Biochemist: What is the target, and where does the binder sit?

Structural biologist: It is a bacteriophage protein. The site is largely helical, with a hydrophobic patch flanked by a short strand and a polar, arginine-bearing stretch.

Biochemist: The target sequence is: MNVVPITGRRPEEHPKATHLPLCTVLTPELARCLEAVNSATRALRQARIPIEQTSVLDRRLFIREEDSLRLHRHFRKAIRGIRQTTYGMVTVHVVSLLDVDVAWTTPVKEQDQ

Our starting minibinder, 78 residues long, is: SFMEALGRAFLSLFAGKKDPQDIIDGFRNLAQVLAKASGMSETEVQRQLVRELKKVARSPKERRAARVAEADFRRQQQ

This is the structural model for those sequences.
């Protein structure tokens, strides 16, 4: 049986031989991600909620557990998608807000195992 | 080059921001993405990005944004 290599399956998107606006060098998805994370970071800063860690590609901002009530108070009308997932010894709580996720962790308790 | 093109894209997105903190946030976040993609440290990515921003910045807003990013990079090294 002859297997023919598929050499054209990944077309050369936007070769550099043609004009491209400078602002399009970043993919639109990365640009939106950066803008969303930047906007959410500003909103949390204005609410005096420190950001402990930012995962830009995941669009996720980690805050302290003690700030979660302030988050809900300030952003009650904008918060969506409340969920939690346990990973080993921690539970990650996540809400969707301003096109990003905002998350905090709690330790796993014996009753949760 | 890729870094030159990224520097121009950064300026397109962030040079018009009035609050320098928005420029700093964008700079650090872009560097995080690039570090993950390249396997380089964020510090080395930031250094290269600052160098490229200084090369490609032309307008007053662009030159200001490059200076804000450079100052932030230098503060992080202390």
């Amino acid at each position: 049986m002859n297997v023919v290599p598929i050499t054209g399956r990944r077309p050369e998107e936007h070769p550099k031989a043609t004009h491209l606006p400078l602002c399009t060098v970043l993919t639109p998805e990365l640009a939106r991600c950066l803008e969303a994370v930047n906007s959410a970071t500003r909103a949390l800063r204005q609410a005096r909620i420190p950001i402990e860690q930012t995962s830009v590609l995941d669009r996720r901002l980690f805050i302290r557990e003690e700030d979660s009530l302030r988050l809900h108070r300030h952003f009650r009308k904008a918060i969506r998608g409340i969920r939690q997932t346990t990973y080993g010894m921690v539970t990650v709580h996540v809400v969707s807000l301003l096109d990003v996720d905002v998350a905090w962790t709690t330790p796993v308790k014996e009753q949760d195992q | 080059s890729f870094m030159e093109a990224l520097g121009r894209a950064f300026l397109s997105l962030f040079a018009g921001k009035k609050d320098p903190q928005d420029i700093i946030d964008g700079f650090r976040n872009l560097a995080q993405v690039l570090a993950k993609a390249s396997g380089m440290s964020e510090t080395e990515v930031q250094r290269q990005l600052v160098r490229e921003l200084k090369k490609v910045a032309r307008s007053p807003k662009e030159r200001r944004a490059a200076r804000v990013a450079e100052a932030d990079f230098r503060r992080q090294q202390q």

Structural biologist: All structures and outcomes here are computed predictions, so real binding may differ.

Biochemist: We begin with V56L in the binder's helix 3, where valine has no stable target contact. Is it predicted to be neutral?

Structural biologist: No, detrimental. Leucine makes no stable contact either, and the binder shifts. The contacts don't explain the loss.

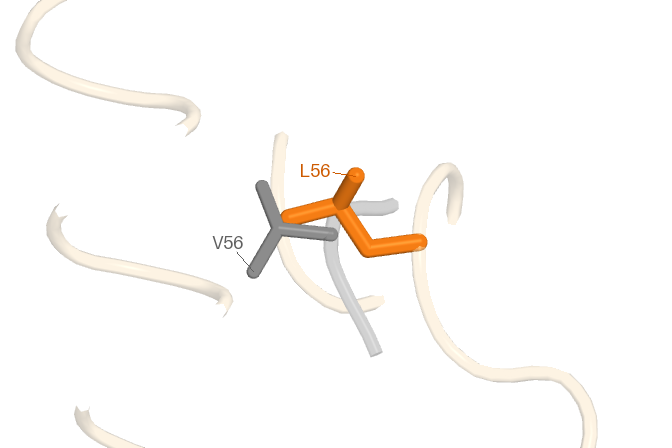
Binder edit V56L, with the old side chain gray and the new orange; target residues, blue in close-ups, are too distant to appear here. The close-ups each come from a single predicted structure, whose polar contacts are dashed; a bond that most other predictions lack is treated as absent in the text.

Biochemist: Next come R8I and D25Y. R8 in helix 1 has no steady partner, while D25 in helix 2 forms a salt bridge with target R45. Do they cost us anything?

Structural biologist: Yes, predicted binding falls. I8 stays unengaged, while Y25 lies against target T41 and R45, hydrogen-bonding to the latter. The binder moves, and its Q21 and G26 lose contacts. Losing the salt bridge may matter, but the edits aren't separated.

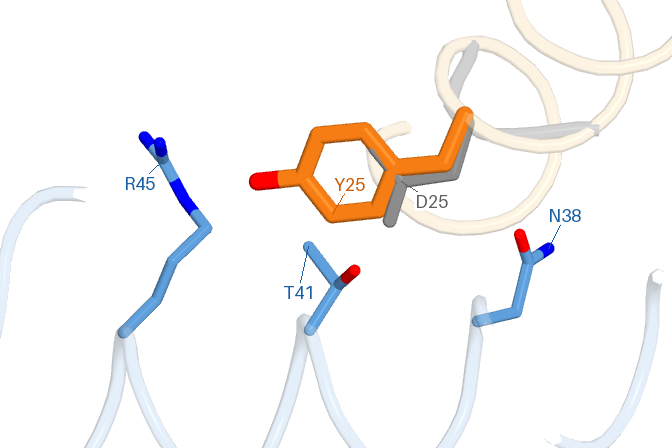
D25Y with target N38, T41 and R45, the old binder superimposed on the new pose.

Biochemist: N29 in helix 2 rests against target V56. How does N29M alter recognition?

Structural biologist: Predicted recognition worsens sharply, leaving no reliable placement. Methionine may be too long here.

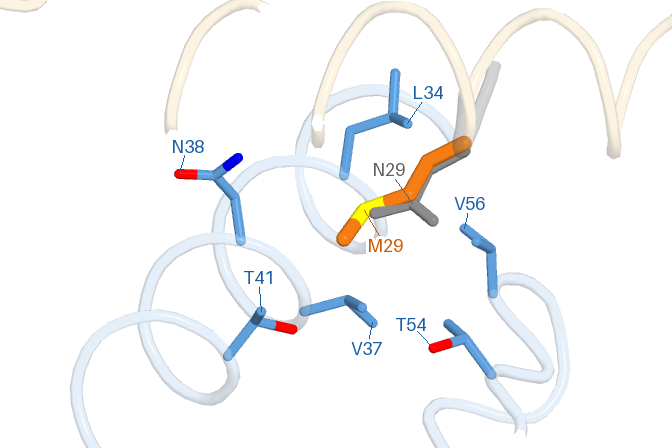
N29M beside target N38, T54 and V56.

Biochemist: And N29A, shrinking that same neighbour of target V56: tighter, looser or the same?

Structural biologist: Much looser, by prediction, again without a dependable pose. Since both longer and shorter nonpolar residues suffer, asparagine's shape or polarity probably matters.

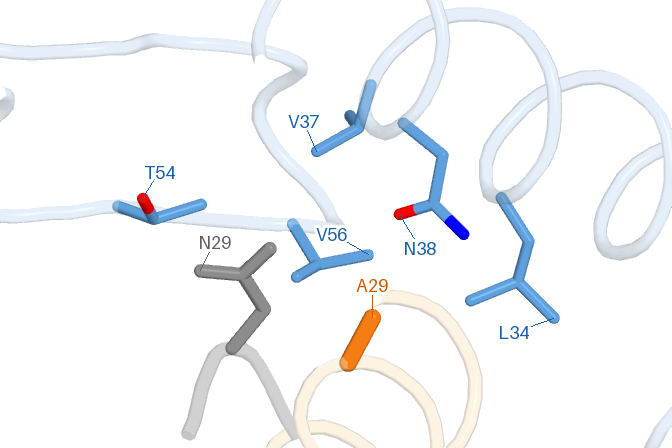
N29A beside target V37, N38 and V56.

Biochemist: V33 in helix 2 nestles among target L30, V56 and L57. Does V33I leave affinity intact?

Structural biologist: No, expected affinity drops steeply and the placement becomes uncertain. The pocket may lack room for even one more carbon.

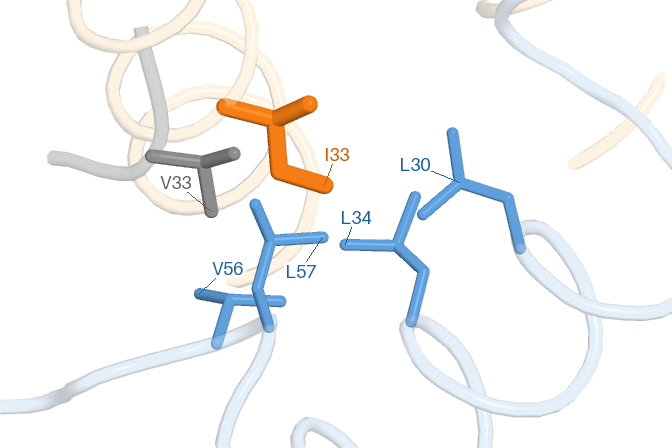
V33I among target L30, L34, V56 and L57.

Biochemist: The binder's own L30, in helix 2, touches target L34. True or false: L30F is predicted to bind less tightly than the parent sequence.

Structural biologist: False; modelled binding is tighter, so L30F enters the parent sequence. The binder shifts, with F30 still against target L34. The ring plausibly covers that hydrophobic surface more fully.

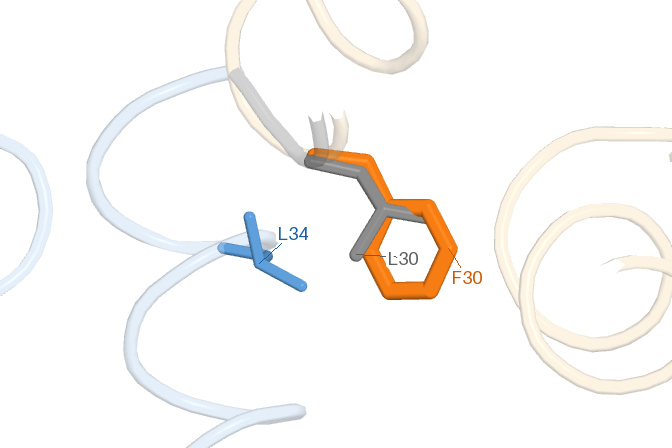
L30F against target L34, the old binder superimposed on the new pose.

Biochemist: D22 in helix 2 has a salt bridge to target R42 and a backbone hydrogen bond to target N38. Is D22T neutral?

Structural biologist: No, it is predicted to be very detrimental, with no trustworthy pose. Threonine cannot supply the salt bridge, a likely cause.

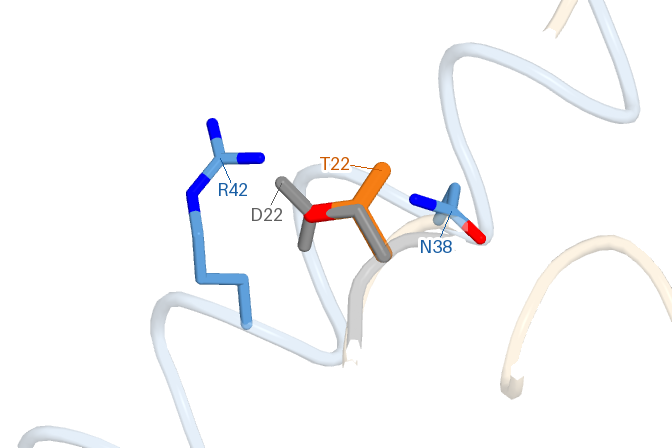
D22T with target N38 and R42, the variant superimposed on the earlier pose.

Biochemist: Does D25N, at the aspartate paired with target R45, cost us anything?

Structural biologist: Yes, much of the predicted binding, and no clear arrangement emerges. Asparagine is similar in size, which points to charge, consistent with the tyrosine round.

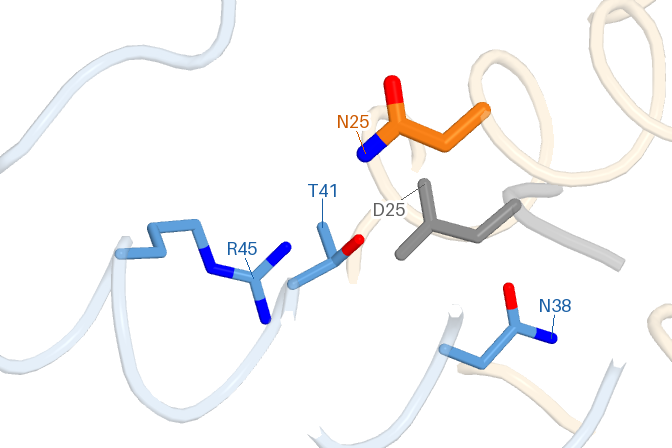
D25N near target N38, T41 and R45.

Biochemist: M40, in a binder loop, has no lasting target contact. How does M40Y alter recognition?

Structural biologist: Predicted recognition is about unchanged, so M40 stays. Tyrosine finds no steady partner either, although the binder shifts and its L6 meets target C23.

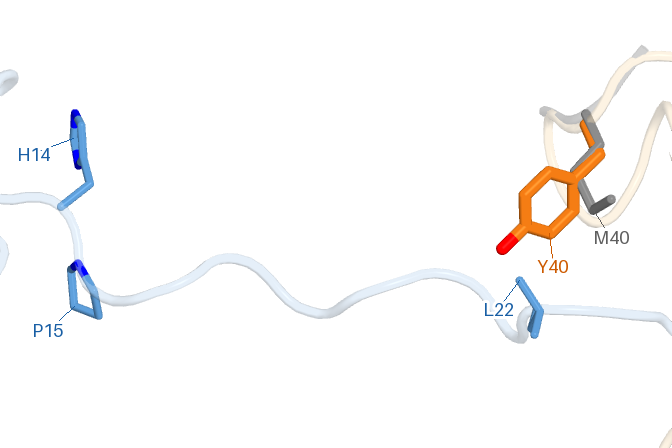
M40Y with target H14, P15 and L22.

Biochemist: Now D25Y replaces the partner of target R45, while V56M changes the binder's unengaged helix 3 valine. Your verdict?

Structural biologist: Far looser in the prediction, with no settled pose. Either edit could contribute, though every variant lacking D25 has fared worse.

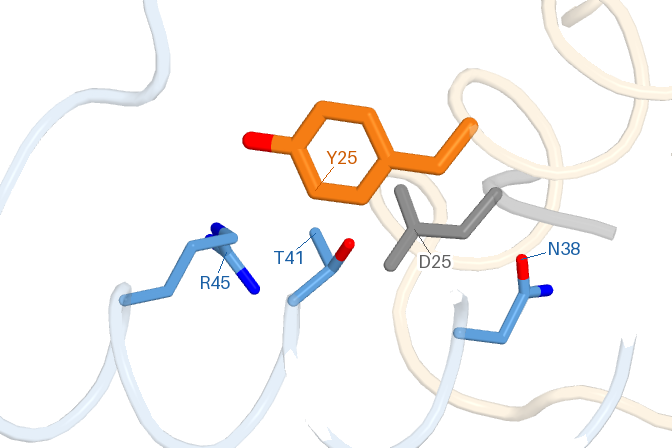
D25Y near target N38, T41 and R45.

Biochemist: Back to V33, amid target L30, V56 and L57. Does V33M preserve affinity?

Structural biologist: No, computed affinity plunges, and the binder cannot be placed reliably. Methionine is hydrophobic and flexible but, like isoleucine, perhaps too large.

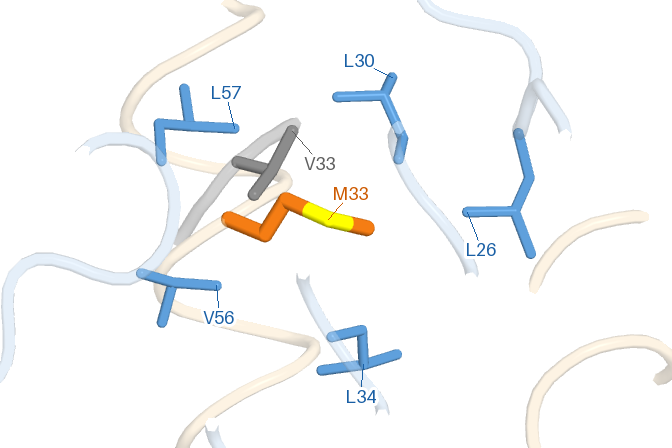
V33M among target L30, V56 and L57.

Biochemist: Binder loop residue R58 has no regular target contact. True or false: R58M weakens predicted binding.

Structural biologist: True, and greatly. The pose becomes uncertain, for reasons the interface contacts don't reveal.

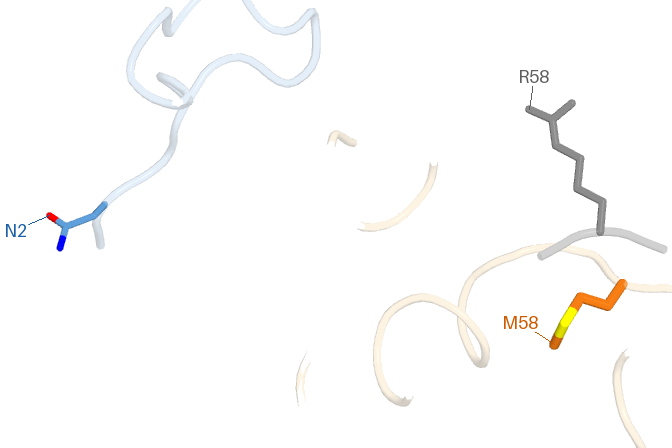
R58M with target N2.

Biochemist: S12 in helix 1 just grazes target L26. Is S12T neutral?

Structural biologist: Yes, roughly neutral as modelled, and it isn't kept. The binder shifts and threonine holds no steady contact, suggesting a peripheral position.

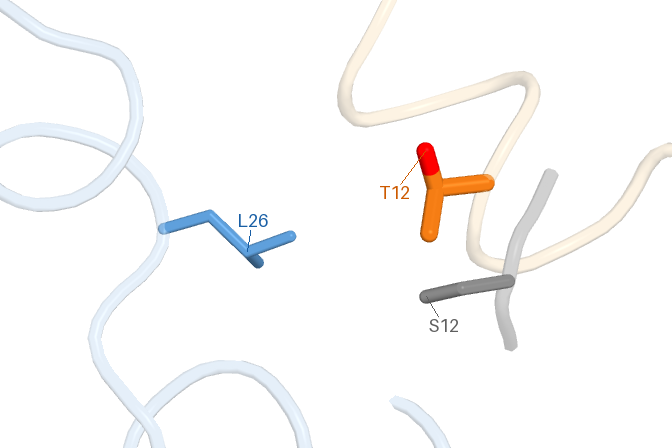
S12T near target L26.

Biochemist: L6 in helix 1 leans on target T24. Does L6A cost us anything?

Structural biologist: No, it gains predicted binding and joins L30F in the parent sequence. Alanine has no lasting contact itself, but the pose changes, so removing bulk may let the helix settle better.

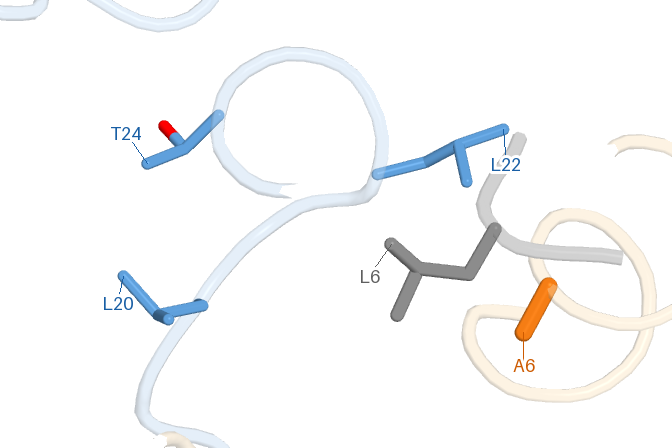
L6A with target L20, L22 and T24.

Biochemist: A37 in helix 2 lacks a stable target partner. What does A37E do to recognition?

Structural biologist: Little, according to the prediction, so A37 stays. Glutamate brushes target L57, while binder D19 loses its salt bridge to target R42, suggesting that bridge is dispensable.

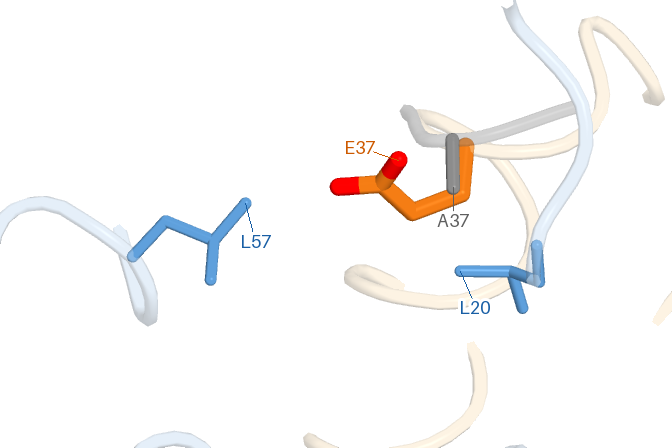
A37E near target L20 and L57.

Biochemist: This round pairs A9F with N29D. A9 in helix 1 touches target L26, and N29 touches target V56. Tighter, looser or the same?

Structural biologist: Tighter, as predicted, and both enter the parent sequence. F9 spans target L26, L30 and A31, while D29 stays on target V56. As the binder shifts, its F2 meets target L26 and its F14 meets target N38. However, binder K17 nears the like-charged target R42, binder D19 loses its salt bridge, and binder G26 loses its backbone hydrogen bond. The ring probably fills hydrophobic space while aspartate preserves asparagine's shape and polarity, but neither edit can take sole credit.

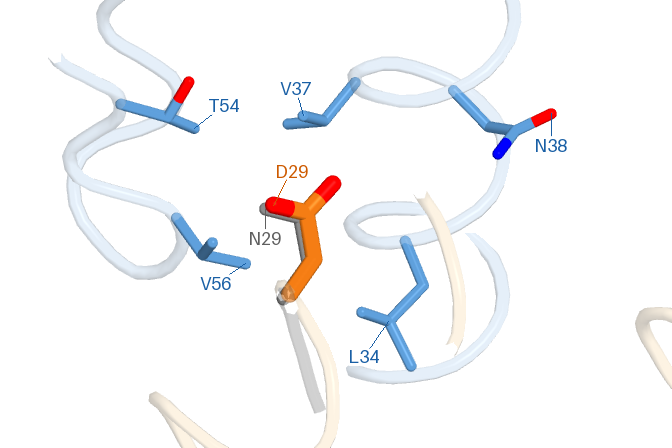
N29D beside target N38, T54 and V56.

Biochemist: D22 now pairs with both target R42 and R45, keeping its backbone bond to target N38. Does D22E leave affinity intact?

Structural biologist: No, predicted affinity falls heavily. The binder moves, E22 holds no steady contact, and binder F2 leaves target L22. Threonine removed the charge, whereas glutamate keeps it and adds length, so both charge and reach seem important.

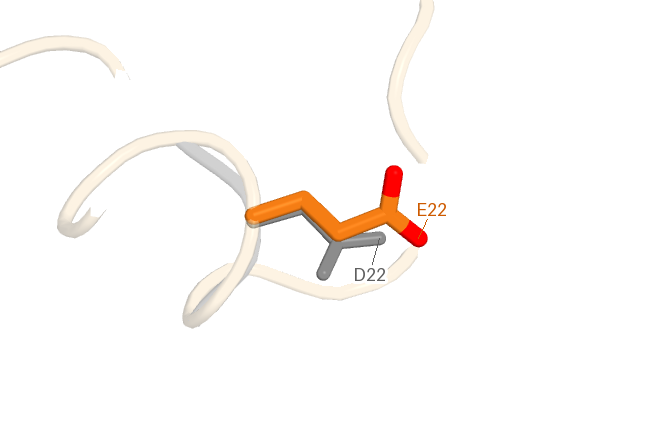
D22E, the old binder superimposed on the new pose, with no target residue near enough to show.

Biochemist: V33H puts histidine where valine meets target L30, V56 and L57. True or false: it should bind less tightly than the parent sequence.

Structural biologist: True, far less tightly in the prediction, with no convincing placement. A bulky polar ring probably suits this snug hydrophobic pocket poorly.

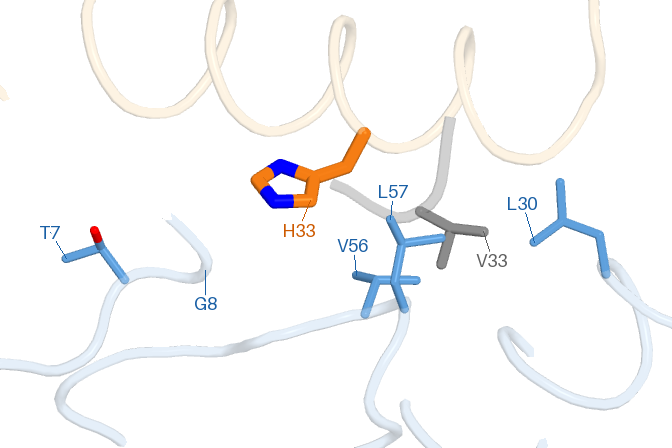
V33H among target L30, V56 and L57.

Biochemist: Q32 in helix 2 hydrogen-bonds to the backbone of target T54 and V56, and rests against the latter. Is Q32L neutral?

Structural biologist: Yes, about neutral by prediction, so Q32 stays. Leucine only skims target T54, and binder V33 loses touch with target L57. The contacts don't explain why this costs so little.

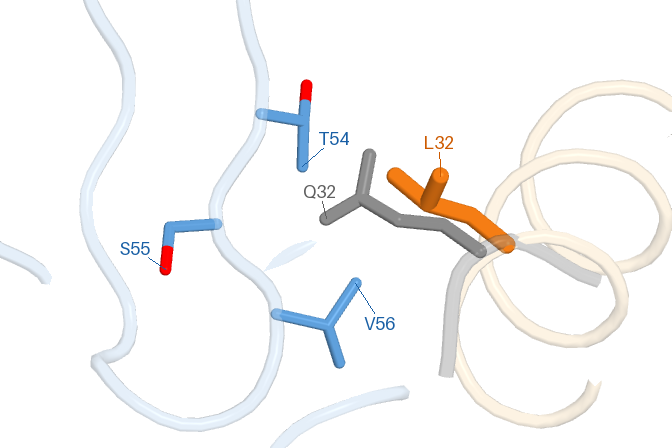
Q32L beside target T54, S55 and V56.

Biochemist: Which design ranks highest overall?

Structural biologist: The one carrying L6A, A9F, N29D and L30F. It is predicted to bind far better than the start, with a confidently modelled interface. Its sequence is: SFMEAAGRFFLSLFAGKKDPQDIIDGFRDFAQVLAKASGMSETEVQRQLVRELKKVARSPKERRAARVAEADFRRQQQ

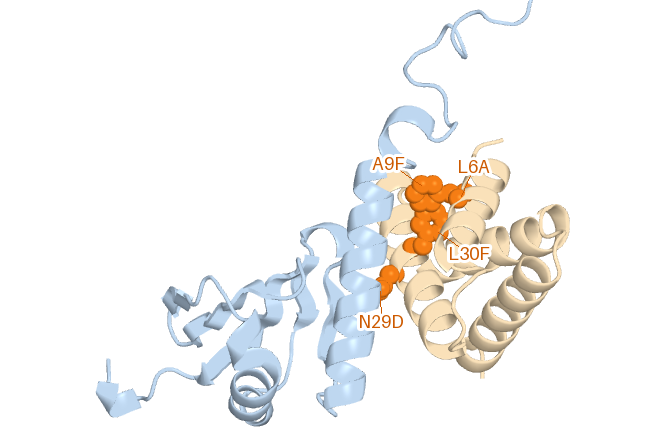
The final complex, with the target pale blue, the binder pale orange and side chains that differ from the start as orange spheres.

Biochemist: So what does this target want from a binder?

Structural biologist: The predictions favor aromatic cover for the hydrophobic patch around target L26, L30, A31 and L34. Binder F30 helps on its own, and F9 is favored in combination with D29. Binder F2, A5 and L13 extend that packing, while position 6 does better with alanine than leucine.

They also favor aspartates at binder positions 22 and 25, facing the target's R42 and R45, a compact polar residue at 29, and valine at 33. Binder positions 12, 32, 37 and 40 tolerate the edits tried. The predictions argue against enlarging V33, making position 29 nonpolar, neutralising D22 or D25, or lengthening D22. The binder's V56 and R58 are also best left alone, even though neither steadily touches the target.